# Editing a minibinder against a polyhydroxyalkanoic acid system protein

The target is a polyhydroxyalkanoic acid system protein from an Oceanospirillaceae bacterium.

Target sequence: MAKVSIQYPHQLTLNEAREAAEHFAEKLHAKLAVNYSWQGDTMQLERQGVRGALILAPGQVTIELQLNMMLTPMQGQIEAEIRRQLEKYLG

Starting binder: LARLERLIREAFRAQRELIRLERAGASPRAVRRARRRLRRAYYRFRRALRRAKAAGEPGVEEYDEEDFVAALVLQSRLQDDDDDDDD

Every structure and change in binding described here comes from computation, and none has been measured.

## Round 1: glutamate in place of Val73

Val73, on the binder's third helix, has no steady contact with the target. What does a negative charge do here?

Prediction: The design ranks better than the start and becomes the baseline. Glu73 forms a salt bridge with target Arg47, a pairing unavailable to valine and the likely source of the gain.

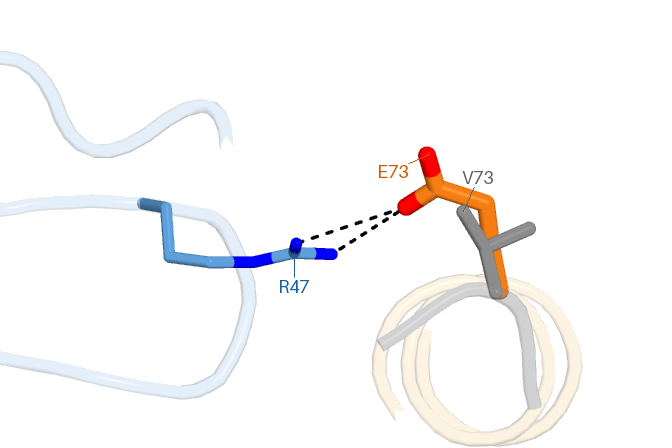
Glutamate (orange) in place of Val73 (gray), with target Arg47 (blue). Throughout, dashed lines are the polar contacts of just the one model drawn; the text counts only contacts that most of the models share.

## Round 2: histidine in place of Phe12, asparagine in place of Tyr43, phenylalanine in place of Leu74, alanine in place of Asp83

In the binder, Phe12 touches target Pro73 and Met74, Leu74 meets target Leu32, Arg47 and Leu71, and Asp83 pairs with target Arg84. Binder Tyr43 has no steady partner. How does this combination fare?

Prediction: Computed binding is essentially unchanged, so the baseline stays. Phe74 additionally reaches target Val50 and Ile78, and His12 hydrogen-bonds to the backbone of target Met70, but Ala83 gives up the salt bridge. Gains and losses may cancel.

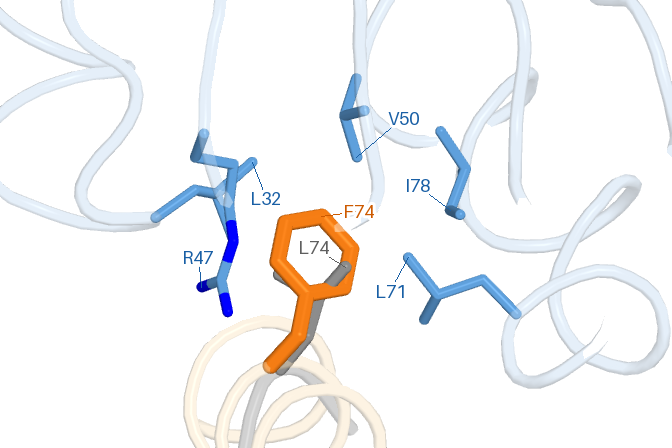
Phenylalanine in place of Leu74, with target Leu32, Arg47, Val50, Leu71 and Ile78.

## Round 3: methionine in place of Ile8, lysine in place of Gln75, histidine in place of Asp82, glutamate in place of Asp86

Ile8 rests against target Met70 and Gln75 against target Met74. Asp82 grazes target Lys31, while Asp86 pairs with target Lys27. What follows from replacing all four?

Prediction: The variant ranks far worse and is dropped. Lys75 gains a hydrogen bond to target Gln77, but the binder's acidic tail loses its salt bridges to target Lys27 and Arg84, which may contribute.

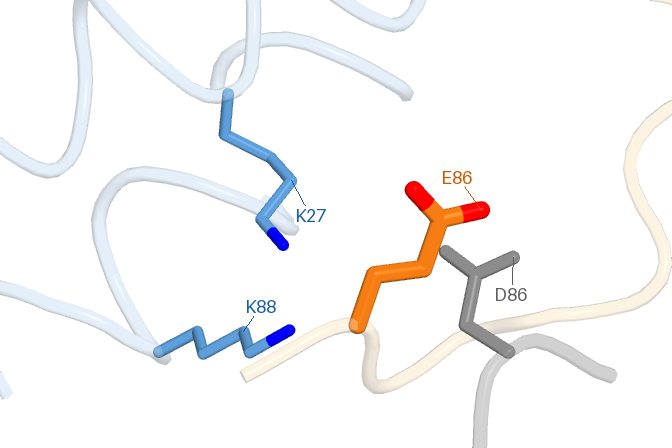
Glutamate in place of Asp86, with target Lys27 and Lys88 and the old binder overlaid on the new pose.

## Round 4: lysine in place of Arg16, glycine in place of Ala71, lysine in place of Arg77, asparagine in place of Asp83

Arg16 skims target Gln77, and Ala71 sits against target Met70 and Leu71. Arg77 touches target Leu32 and hydrogen-bonds to the backbone of target Lys31, while Asp83 pairs with target Arg84. Can chemically similar residues stand in?

Prediction: Computed binding goes down sharply, and the baseline holds. That backbone hydrogen bond disappears, as do the salt bridges to target Lys27, Arg47 and Arg84. Glycine offers little packing and may loosen the helix, though no single edit can be blamed.

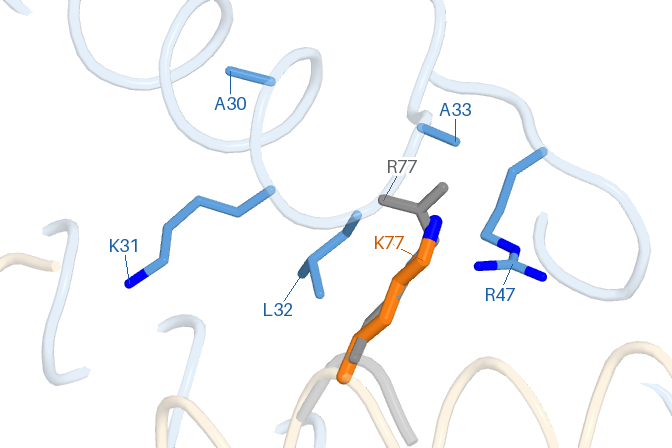
Lysine in place of Arg77, with target Lys31, Leu32 and Arg47.

## Round 5: serine in place of Asp64, phenylalanine in place of Leu74, leucine in place of Asp81, alanine in place of Asp82

Leu74 meets target Leu32, Arg47 and Leu71. Among the binder's aspartates, Asp64 brushes target Met70, Asp82 brushes target Lys31, and Asp81 has no steady contact. How does a less acidic, more hydrophobic surface do?

Prediction: The design is superior by the score, and all four edits join Glu73 in the baseline. Leu81 settles against target Lys31, Leu32, Glu81 and Gln85, and Phe74 reaches target Ile78. Better cover around target Leu32 plausibly outweighs the salt bridges lost by binder Asp83 and Asp86. Individual credit is uncertain, especially as Phe74 also appears in the neutral round 2.

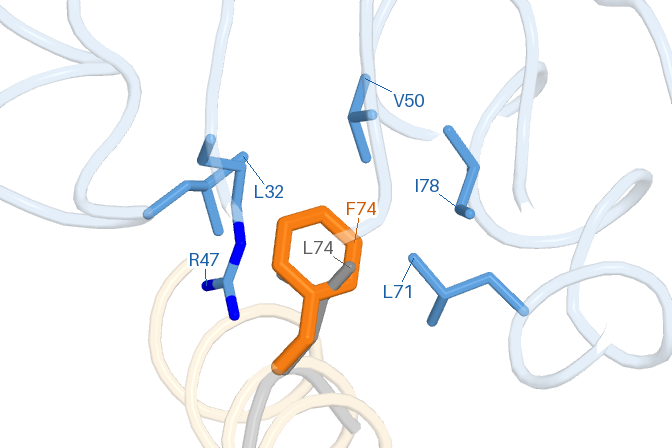
Phenylalanine in place of Leu74, among target Leu32, Arg47, Val50, Leu71 and Ile78.

## Round 6: valine in place of Ile8

Ile8, on the binder's first helix, lies against target Met70. Does one carbon fewer matter?

Prediction: The ranking hardly moves, and Ile8 stays. Valine keeps the same contact, so a slightly smaller hydrophobic group seems sufficient.

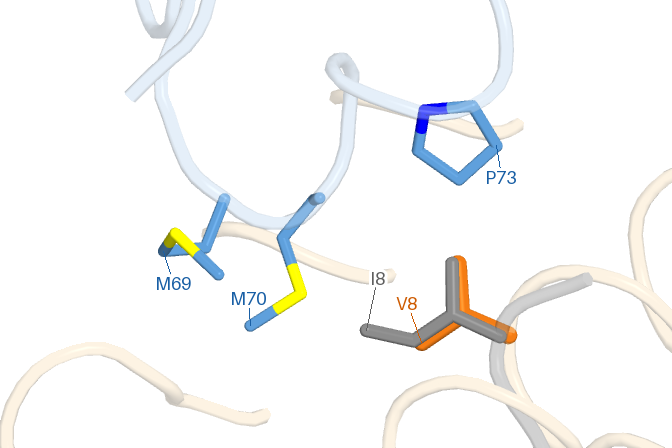
Valine in place of Ile8, with target Met69, Met70 and Pro73.

## Round 7: glycine in place of Asp67

Early in the binder's third helix, Asp67 hydrogen-bonds to target Gln48 and touches target Met70. What happens without its side chain?

Prediction: The edit is predicted to weaken binding and is discarded. Glycine only skims both partners, and binder Phe45 and Arg77 also lose contacts. The missing hydrogen bond and a more flexible helix are both plausible causes.

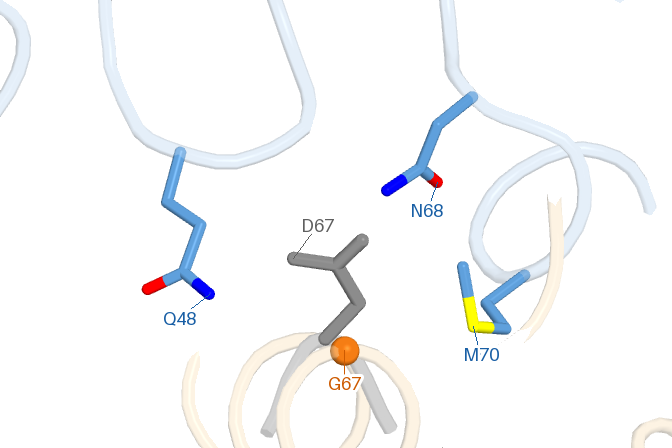
Glycine in place of Asp67, with target Gln48, Asn68 and Met70.

## Round 8: asparagine in place of Ala70, tryptophan in place of Arg77, phenylalanine in place of Leu78, aspartate in place of Leu81

Ala70 touches target Gln48, and its backbone hydrogen-bonds to target Arg47. Binder Arg77, Leu78 and Leu81 surround target Leu32, with Leu78 also reaching target Met74 and Ile78. How are extra bulk and an acid received?

Prediction: The predicted affinity is much lower, so nothing is kept. All three replacements around target Leu32 lose contact with it, and binder Glu73 loses its salt bridge. New hydrogen bonds from binder Asn70 apparently cannot make up for the disrupted packing.

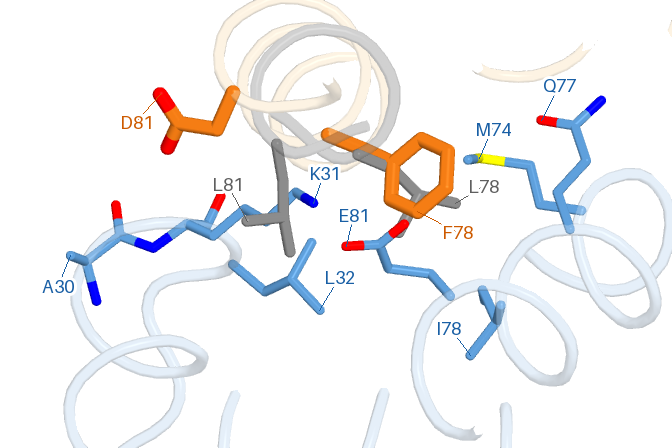
Phenylalanine in place of Leu78 and aspartate in place of Leu81, with target Lys31, Leu32, Met74 and Glu81.

## Round 9: aspartate in place of Glu62, proline in place of Phe74, aspartate in place of Arg77, isoleucine in place of Leu78

Glu62, in a binder loop, touches target Met69. The other three lie along the third helix against target Leu32. What do these replacements bring?

Prediction: The variant is far inferior by the score and is set aside. It cannot be placed reliably on the target, so its contacts are unknown. Proline, which interrupts a helix's backbone hydrogen bonds, is one reasonable suspect.

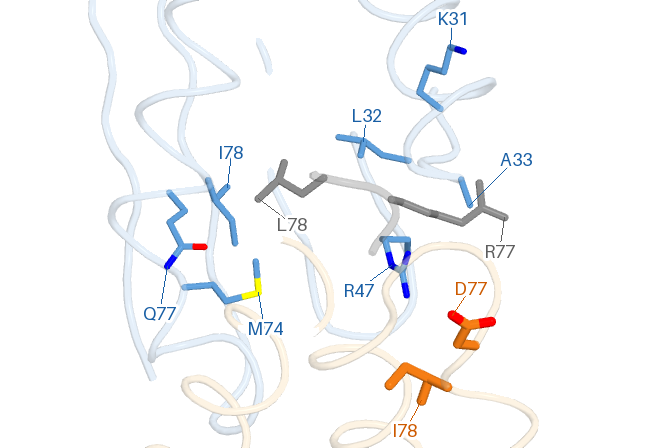
Isoleucine in place of Leu78 and aspartate in place of Arg77, overlaid on the baseline pose beside target Lys31, Leu32, Arg47 and Met74.

## Round 10: glutamate in place of Arg13

Arg13, on the binder's first helix, has no lasting target contact. Does reversing its charge register?

Prediction: Computed binding stays level, and the edit is not adopted. Glutamate finds no partner either, probably because the position lies outside the interface.

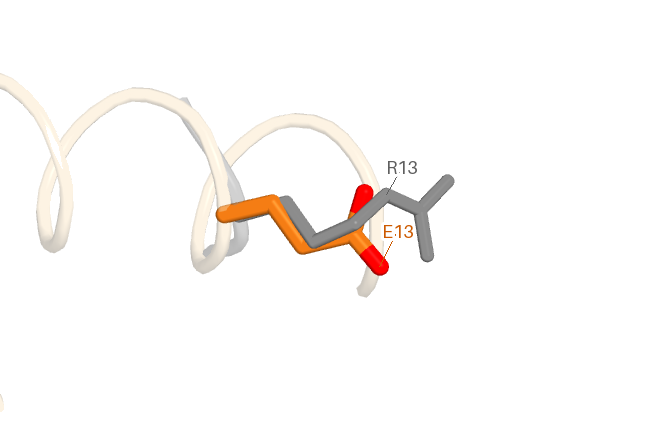
Glutamate in place of Arg13, with no target residue near enough to draw.

## Round 11: aspartate in place of Glu73

Binder Glu73 forms the salt bridge with target Arg47. How does a shorter acid compare?

Prediction: The two rank about equally, and Glu73 remains. Aspartate keeps the bridge, suggesting that charge matters more here than exact length.

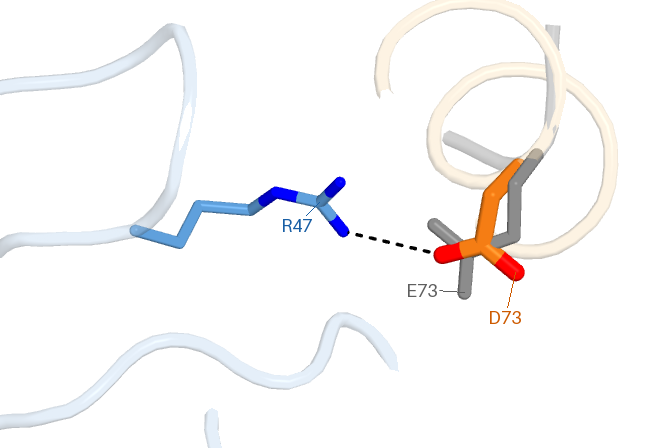
Aspartate in place of Glu73, with target Arg47.

## Round 12: tyrosine in place of Phe12, isoleucine in place of Phe68, lysine in place of Glu73, glutamate in place of Leu78

Phe12 covers target Met70, Pro73 and Met74, while Phe68 grazes target Met70. Glu73 pairs with target Arg47, and Leu78 nestles among target Leu32, Met74 and Ile78. What does this new charge pattern do?

Prediction: The design ranks far worse and is dropped, with no dependable bound arrangement. Judging from the baseline, Lys73 could repel target Arg47, and Glu78 would put a charge in a hydrophobic patch beside target Glu81.

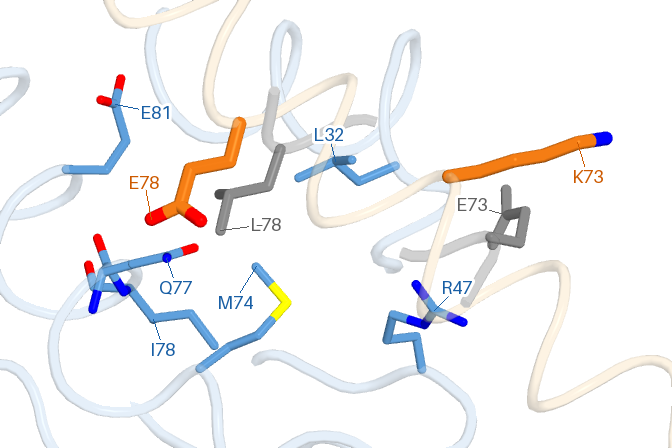
Glutamate in place of Leu78 and lysine in place of Glu73, with target Leu32, Arg47, Ile78 and Glu81.

## Round 13: methionine in place of Arg16, aspartate in place of Glu66, aspartate in place of Gln75, lysine in place of Leu78

Binder Arg16 and Glu66 lightly touch target Gln77 and Gln48, respectively. Binder Gln75 and Leu78 both meet target Met74, and Leu78 also borders target Glu81. Does a set with a positive charge beside that glutamate suit the target?

Prediction: These edits are predicted to weaken binding greatly, and none carries forward. No trustworthy complex emerges. As in round 12, a charge at binder position 78 may spoil hydrophobic packing, though the other edits could contribute.

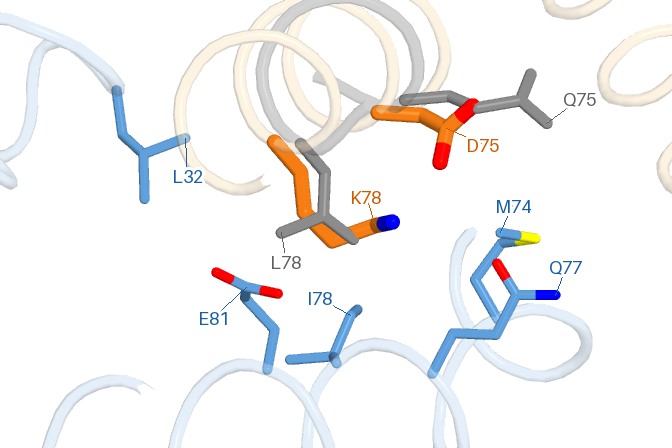
Lysine in place of Leu78 and aspartate in place of Gln75, with target Leu32, Met74, Ile78 and Glu81.

## Round 14: methionine in place of Ile8, histidine in place of Glu66, lysine in place of Ala82, threonine in place of Asp85

Ile8 touches target Met70, Glu66 skims target Gln48, and Ala82 skims target Glu81 and Arg84. Asp85 forms salt bridges with target Lys27, Arg84 and Lys88. Where does this variant land?

Prediction: It is inferior by the score, leaving the baseline intact. His66 hydrogen-bonds to target Gln48, and Thr85 to target Glu81 and Gln85. Neutral threonine cannot keep the salt bridges, a likely cost, and binder Ala71 also loses its packing.

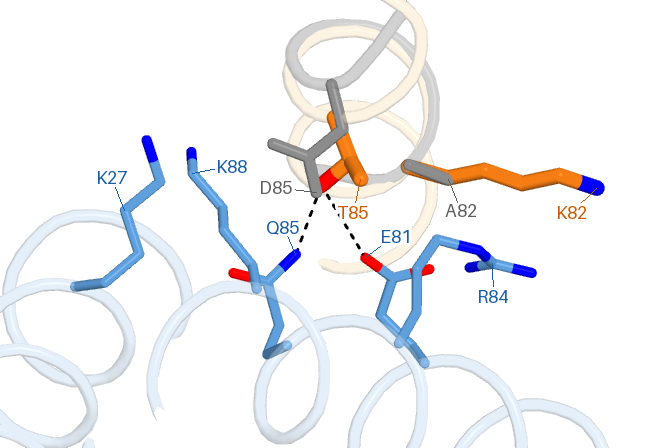
Threonine in place of Asp85 and lysine in place of Ala82, with target Lys27, Glu81, Arg84, Gln85 and Lys88.

## Round 15: threonine in place of Asp67, asparagine in place of Ala70, phenylalanine in place of Gln75, glutamine in place of Asp84

Asp67 hydrogen-bonds to target Gln48, and the Ala70 backbone to target Arg47. Gln75 touches target Met74, and Asp84 pairs with target Lys31. Can other side chains fill these roles?

Prediction: Computed binding goes down steeply, and the set is discarded. Both original hydrogen bonds vanish, although Asn70 now bonds to target Gln48. Gln84 trades its salt bridge for a hydrogen bond, and Phe75 still meets target Met74. Losing binder Asp67 may matter, as in round 7, but the contacts do not fully explain so large a fall.

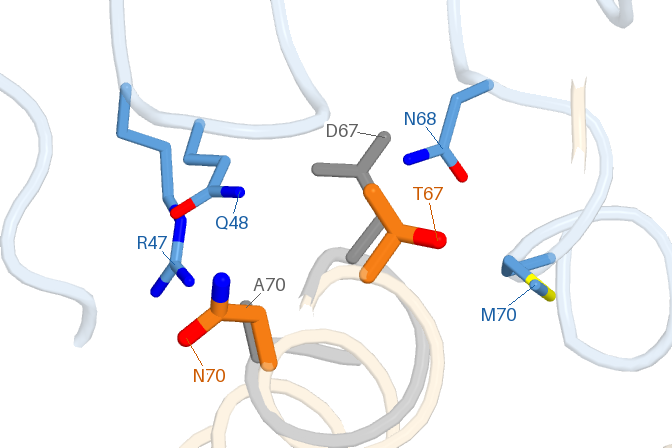
Threonine in place of Asp67 and asparagine in place of Ala70, with target Arg47, Gln48, Asn68 and Met70.

## Round 16: glutamine in place of Phe45

Phe45 reaches from the binder's second helix to target Met70. Will a polar side chain serve?

Prediction: The predicted affinity is lower, so Phe45 stays. Glutamine makes no steady contact, and binder Asp67 also loses touch with target Met70. Aromatic rings pack well against methionine, which may explain the preference.

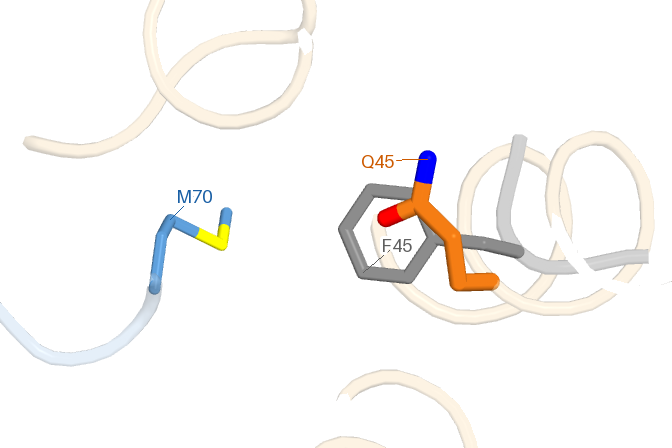
Glutamine in place of Phe45, with target Met70.

## Round 17: phenylalanine in place of Ala70

Ala70 sits against target Gln48, its backbone bonded to target Arg47. What does a large ring change?

Prediction: The variant ranks worse, and Ala70 is retained. Both interactions persist, so the contacts offer no clear explanation. Together with the asparagine variants, this hints that a small residue fits best.

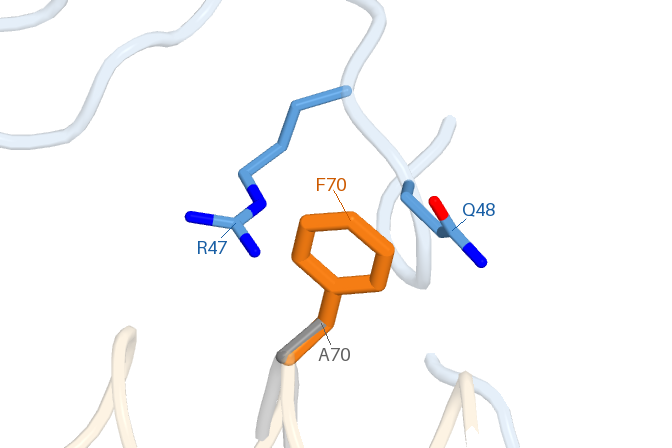
Phenylalanine in place of Ala70, with target Arg47 and Gln48.

## Round 18: leucine in place of Asp84

Asp84, in the binder's acidic tail, forms a salt bridge with target Lys31. How much does that pairing contribute?

Prediction: The predicted affinity is about the same, and the baseline stands. Leucine only brushes target Lys31, so this bridge appears dispensable.

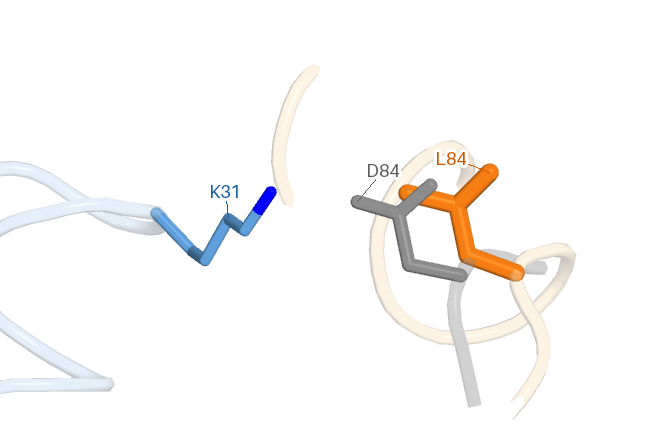
Leucine in place of Asp84, with target Lys31.

## The final design and what the target favors

The best design comes from round 5 and ranks far better than the start, with a confidently predicted interface. It carries Glu73 from round 1, plus Ser64, Phe74, Leu81 and Ala82.

Final binder: LARLERLIREAFRAQRELIRLERAGASPRAVRRARRRLRRAYYRFRRALRRAKAAGEPGVEEYSEEDFVAALEFQSRLQDLADDDDD

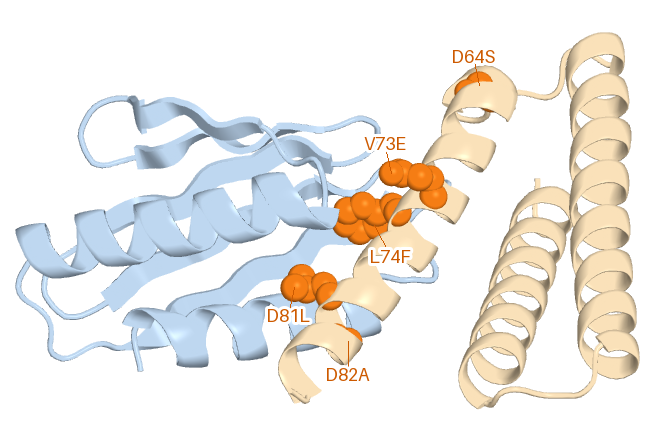
The final complex, with the target pale blue, the binder pale orange and side chains that differ from the start as orange spheres.

The predictions favor a hydrophobic face on the binder's third helix, with Phe74, Leu78 and Leu81 covering the patch around target Leu32 and Ile78, and binder Arg77 bonding to the target backbone alongside. That evidence comes from grouped edits. A second patch, target Met70, Pro73 and Met74, is met by binder Ile8, Phe12 and Phe45. Valine serves equally at position 8, while position 45 prefers its ring to glutamine.

Around this core, the predictions favor well-placed acids on the binder: either acid at 73 for target Arg47, Asp67 for target Gln48, and probably Asp85 for target Lys27, Arg84 and Lys88. Binder positions 13 and 84 tolerate the changes tried.

Single edits argue against glycine at binder position 67 and a bulky ring at 70. Grouped edits suggest also avoiding charge at 78 or an acid at 81, lysine at 73, and proline or glycine in the middle of the third helix.